# Mutating an antibody Fv against bleomycin resistance protein

The target is bleomycin resistance protein from the Bacteroidota/Chlorobiota group: MVKAKLTGSAAILLVSDIDISAEYYRSKLGFESVRFYGDPHDFCILGRDGYYLMLTKATAEETIIPNWKLKEKTSNVYFWVDDAEKIYNEYLERGVEIDYTLYITHYNVKEFGVSDPDGYDISFGELLK

The starting Fv, with heavy (H:) and light (L:) chains each numbered sequentially: VH: QVQLVESGGGVVQPGGSLRLSCAASGFTFSESGMHWVRQVPGKGLEWVAIISKNSSVKYYADSVQGRFTISRDNSKKTLFLRMNSLRAEDTAVYYCAKFETSQQALAYWGQGTLVTVSS VL: DIQMTQSPSTLSASVGDRVTITCRASQGINILLAWYQQKPGKAPKLLIYKTSNLQSGVPSRFSGSGSGTEFTLTITSLQPEDFATYYCQQNYFGSTFGQGTKVEIK

Every structure and every effect on binding described here is a computer prediction, not a measurement.

## CDR-H2 and the light-chain loops

Suppose H:K53Y and L:G94R were present. Would the Fv become a poorer binder? Yes, a far poorer one is predicted. In the starting design, H:Lys53 in CDR-H2 lies against the target's Trp68, forms salt bridges with Asp99 and Asp121, and hydrogen-bonds to Ser115. L:Gly94 in CDR-L3 makes a backbone-to-backbone hydrogen bond with the target's Leu102. The mutant cannot be placed on the target with confidence, so its contacts are unknown. Losing a positive charge beside two aspartates could be responsible, as could crowding by the arginine.

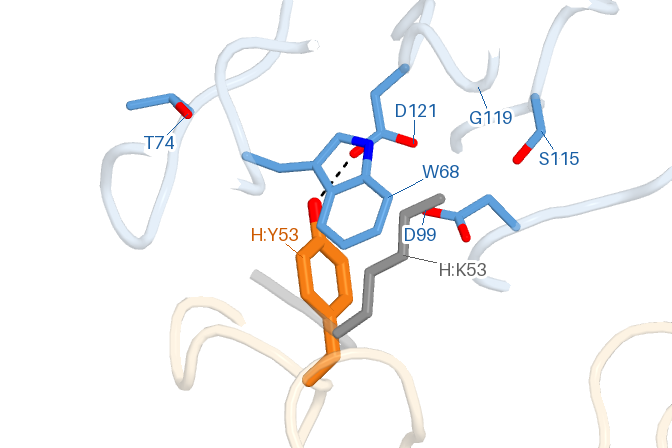
H:K53Y near the target's Trp68, Asp99, Ser115 and Asp121, with the old side chain gray, the new one orange and target residues blue. Throughout, dashed lines are the polar contacts of just the one model drawn; the text counts only contacts that most of the models share.

Does L:N91S disrupt association with the target? No, predicted association is about the same. Asparagine and serine at this CDR-L3 position both only graze the target's Tyr88 and Thr101, so shortening the side chain probably gives up little. A few contacts shift elsewhere, and the starting design remains the running best.

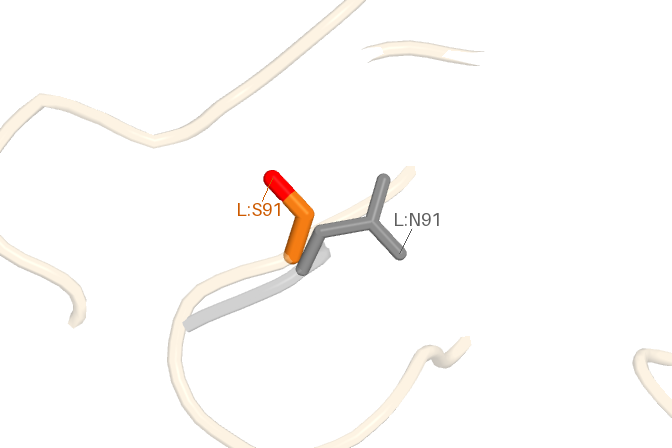
L:N91S, with no target residue close enough to be drawn.

Is binding worse or better with L:N30S and L:L32R? Far worse, by prediction. Both positions are in CDR-L1, facing a target helix. L:Asn30 hydrogen-bonds to the target's Asn89, and both it and L:Leu32 rest on the target's Leu92. The mutant has no reliable modelled position. A charged arginine seems a poor partner for that leucine, though the serine may contribute too. Neither mutation is kept.

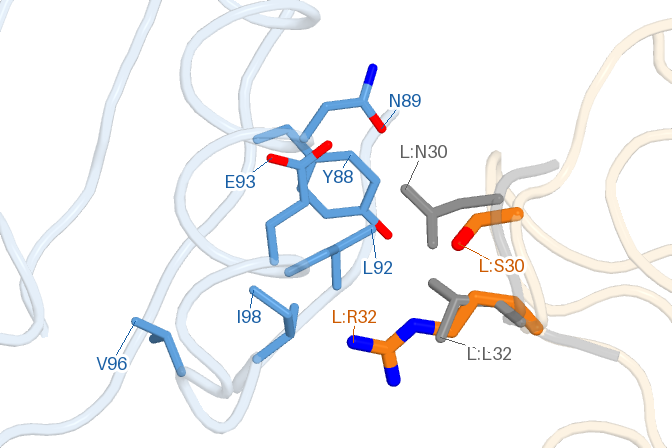
L:N30S and L:L32R beside the target's Tyr88, Asn89, Leu92 and Glu93.

Do H:S56A and L:Y92F leave binding unchanged? No, predicted binding goes down. H:Ala56 touches the target's Lys73 just as the serine does. L:Phe92 keeps the tyrosine's packing against Glu85, Tyr88, Asn89 and Leu92 on the target helix, but without the hydroxyl it loses the hydrogen bonds to Glu85 and Asn89. That is the likelier cost, although the pair does not separate the two mutations. Both are dropped.

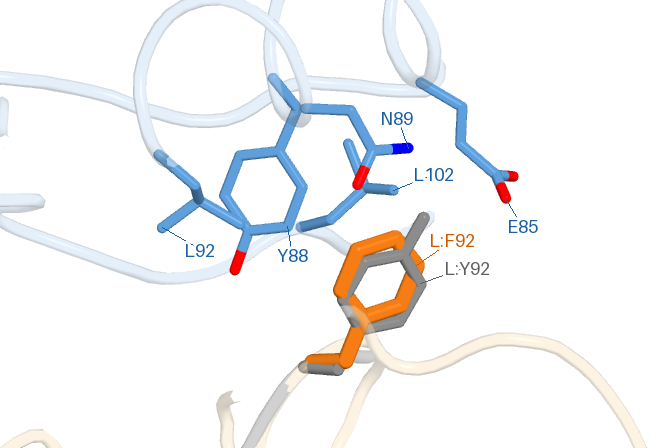
L:Y92F against the target's Glu85, Tyr88, Asn89 and Leu92.

In what direction, if any, would H:K53G alone move binding? Downward, according to the prediction. Glycine only brushes the target's Asp99, giving up the lysine's salt bridges, its bond to Ser115 and its packing on Trp68. H:Asn54 and H:Ser55 find new hydrogen bonds to Asp99 and Ser115 but lose contacts with the target's Glu72 to Thr74. The rearranged loop apparently cannot replace a long, positively charged side chain, so the lysine stays.

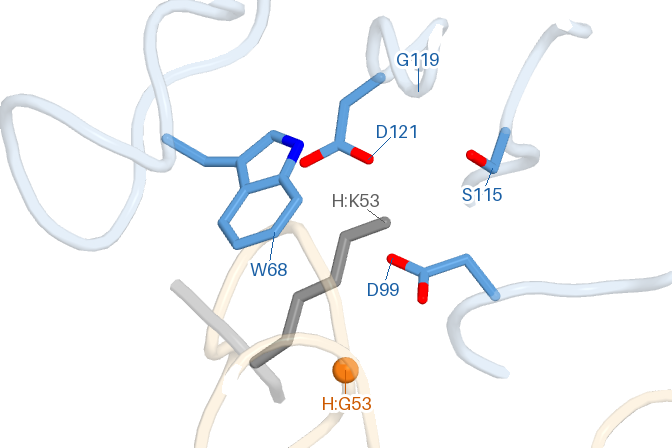
H:K53G near the target's Trp68, Asp99, Ser115 and Asp121.

## The heavy chain at the target's Tyr100 and Thr101

How is a mutant with H:S52A and H:F99W expected to compare with the running best? Binding is likely improved. H:Ser52 has no steady contact, whereas alanine settles against the target's Tyr100. In CDR-H3, H:Phe99 hardly reaches the target's Thr101, whereas the larger tryptophan packs against it. H:Ser56 also gains a hydrogen bond to the backbone of the target's Lys73. The added contacts seem to outweigh the loss of both H:Lys53 salt bridges and a backbone bond from H:Asn54. This mutant becomes the running best.

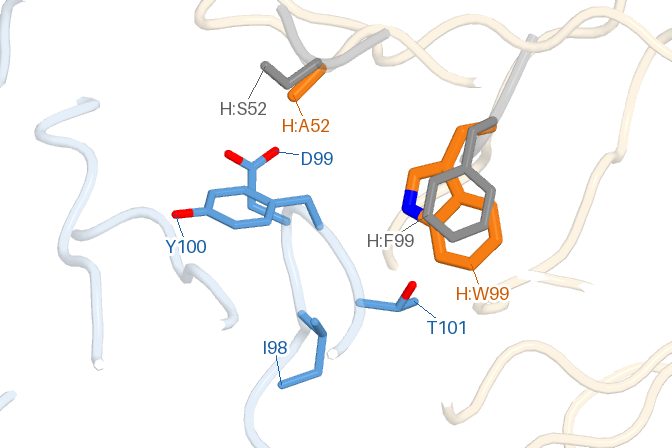
H:S52A and H:F99W beside the target's Ile98, Asp99, Tyr100 and Thr101.

Suppose H:A52T and H:W99F were now introduced. Would this make a poorer binder? Yes, in the prediction. Threonine still touches the target's Tyr100, but the restored phenylalanine makes no steady contact, and H:Gln104 stops packing on the target's Ile98. The H:Lys53 salt bridges return without rescuing the mutant. This suggests that the tryptophan's reach matters, though a cost from threonine cannot be excluded. H:Ala52 and H:Trp99 stay.

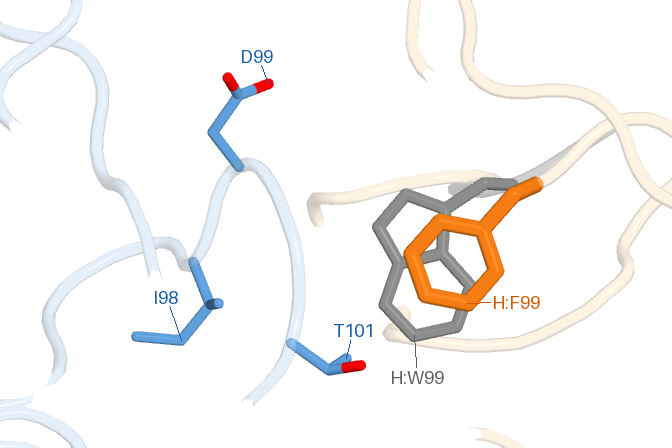
H:W99F near the target's Ile98, Asp99 and Thr101.

## CDR-L3 at the helix, and the length of CDR-H2

Do H:S56A and L:Y92W disrupt association? Yes, it is predicted to weaken. Alanine loses the hydrogen bond that H:Ser56 now makes to the target's Lys73 backbone, and only skims that loop. L:Trp92 still hydrogen-bonds to the target's Asn89, but loses the bond to Glu85 and packs on Leu102 instead of Leu92. Both replacements for L:Tyr92 thus lose the Glu85 bond, yet both come with H:S56A, so the cause remains shared. The running best stands.

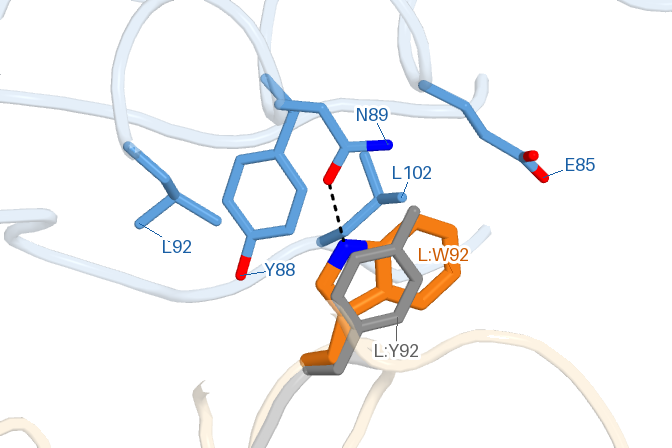
L:Y92W among the target's Glu85, Tyr88, Asn89, Leu92 and Leu102.

Is binding worse or better with H:K53T and H:K58M? It is computed to be far worse. Threonine keeps contact with the target's Trp68 and hydrogen-bonds to Asp99, but loses the bond to Ser115. H:Met58 touches the target's Lys73, where the lysine it replaces has no steady contact. Meanwhile H:Asn54 and H:Ser56 lose their bonds to the target backbone at Thr74 and Lys73. Removing two positive charges near an acidic patch may hurt, and the result fits the earlier loss with glycine at H:53. Neither mutation is kept.

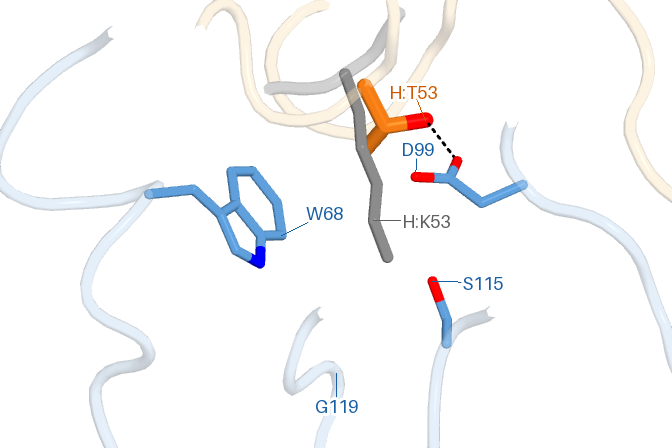
H:K53T near the target's Trp68, Asp99, Ser115 and Gly119.

Do H:A52F and H:V57I leave binding unchanged? Yes, predicted binding is about the same. Phenylalanine packs on the target's Tyr100 as alanine does, so H:52 appears able to take a large side chain. H:Ile57 keeps the valine's contact with the target's Tyr100 but loses Tyr103. Elsewhere, H:Lys53 regains its salt bridge to Asp99 while CDR-H3 loses some packing. These changes may cancel, and the running best is retained.

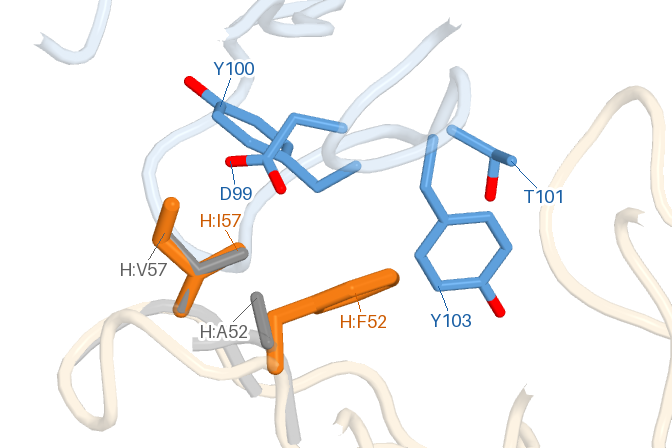
H:A52F and H:V57I beside the target's Tyr100 and Tyr103.

## The target's Leu102 loop and acidic patch

In what direction, if any, would L:G94S move binding? Upward, in the prediction. Serine keeps the glycine's backbone bond with the target's Leu102 and adds a hydrogen bond from its own backbone to Thr101. H:Lys53 and H:Trp99 also gain bonds to the target backbone, at Gly119 and Ile98 respectively. Since the new local bond uses the main chain, serine may help by steadying a flexible loop. This single mutation is carried into the running best.

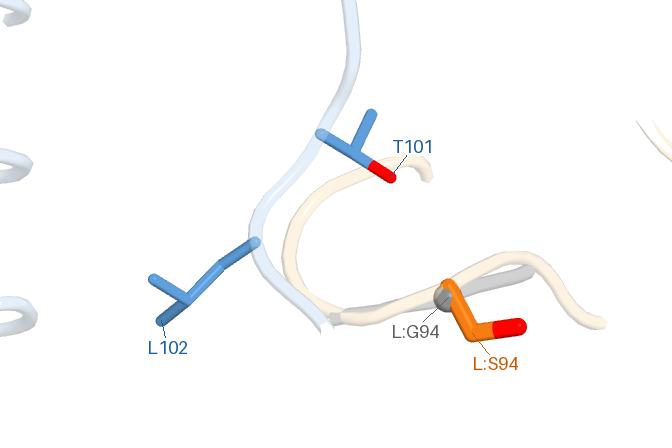
L:G94S beside the target's Thr101 and Leu102.

What is the expected outcome of H:N54R with L:T51I? Binding is likely stronger than in the running best. H:Asn54 packs on the target's Trp68 and hydrogen-bonds to Asp121 and the Thr74 backbone. Arginine gives up the Thr74 bond but keeps the packing and forms a salt bridge with Asp121. H:Ser56 shifts its bond from the target's Lys73 backbone to that of Glu72. Neither residue at L:51, in CDR-L2, contacts the target steadily, so the arginine is the more plausible cause, though it is not tested alone. Both mutations join the running best.

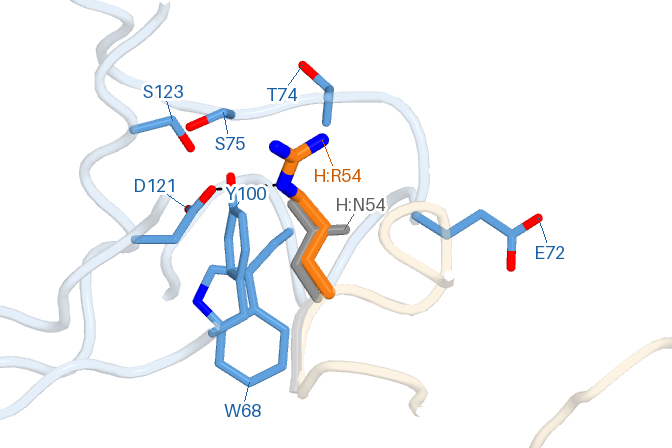
H:N54R near the target's Trp68, Glu72, Thr74 and Asp121.

Suppose H:R54F and L:F93L were present. Would binding be poorer? Yes, poorer binding is predicted. H:Phe54 touches more target residues, including Asp99, Tyr100 and Ser115, but it replaces the Asp121 salt bridge with a nonpolar ring among carboxylates. L:Leu93 keeps contact with the target's Leu102 but no longer reaches Tyr103 or Ile104 as the phenylalanine does. Either loss could explain the result, and both mutations are discarded.

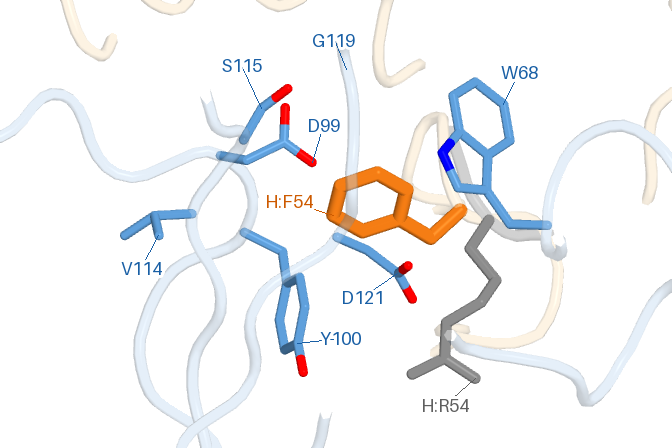
H:R54F near the target's Trp68, Asp99, Tyr100, Ser115 and Asp121.

Do H:T101R and L:N30A disrupt association? No, it is expected to be about the same. H:Thr101 rests on the target's Glu97, while arginine instead reaches Ser115 and forms a salt bridge with Asp99. L:Ala30 loses the asparagine's hydrogen bond to the target's Asn89 and only grazes Leu92. A gain may offset a loss, or neither may matter much. The running best is unchanged.

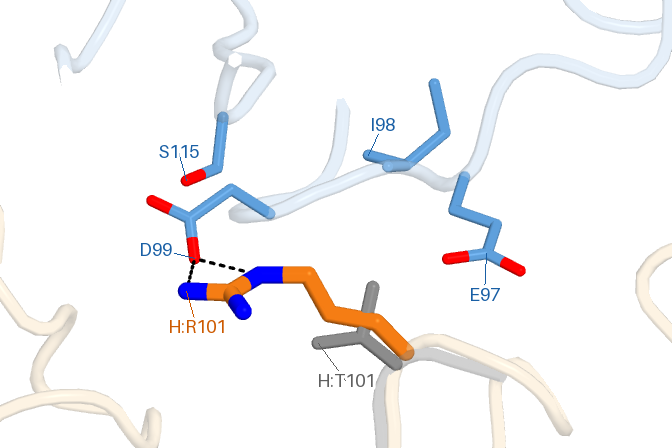
H:T101R near the target's Glu97, Asp99 and Ser115.

## The whole interface

The best design overall carries H:S52A, H:N54R, H:F99W, L:T51I and L:G94S. It is predicted to bind far better than the starting Fv, with a confidently modelled interface.

Its sequence is: VH: QVQLVESGGGVVQPGGSLRLSCAASGFTFSESGMHWVRQVPGKGLEWVAIIAKRSSVKYYADSVQGRFTISRDNSKKTLFLRMNSLRAEDTAVYYCAKWETSQQALAYWGQGTLVTVSS VL: DIQMTQSPSTLSASVGDRVTITCRASQGINILLAWYQQKPGKAPKLLIYKISNLQSGVPSRFSGSGSGTEFTLTITSLQPEDFATYYCQQNYFSSTFGQGTKVEIK

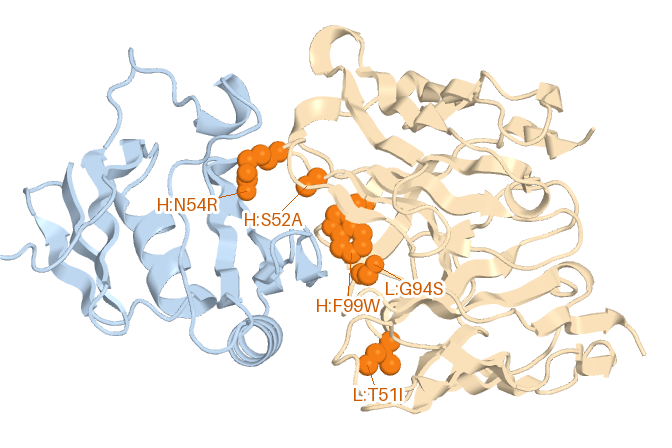
The final complex, with the target pale blue, the binder pale orange and side chains that differ from the start shown as orange spheres.

At the target's Trp68, Asp99, Ser115 and Asp121, the predictions favor long, positively charged side chains, H:Lys53 and H:Arg54, which can lie against the tryptophan and reach polar partners beyond it. Nearby, H:Glu31 pairs with the target's Lys69, and H:Ser56 offers a hydroxyl to the backbone around Glu72.

Along the target's Ile98 to Ile104, they favor packing combined with backbone hydrogen bonds: alanine at H:52, tryptophan at H:99, phenylalanine at L:93 and serine at L:94. On the target helix, they favor L:Tyr92, with its ring and its bonds to Glu85 and Asn89, and nonpolar L:Leu32 against the target's Leu92.

The clearest thing to avoid is losing H:Lys53, since every mutant without it is predicted to bind worse. Evidence from paired mutations also argues against arginine at L:32 or L:94, phenylalanine at H:54, alanine at H:56, and replacing L:Tyr92 or L:Phe93. Extra bulk or an extra salt bridge does not by itself ensure a predicted gain, so each should be weighed against the contacts lost elsewhere.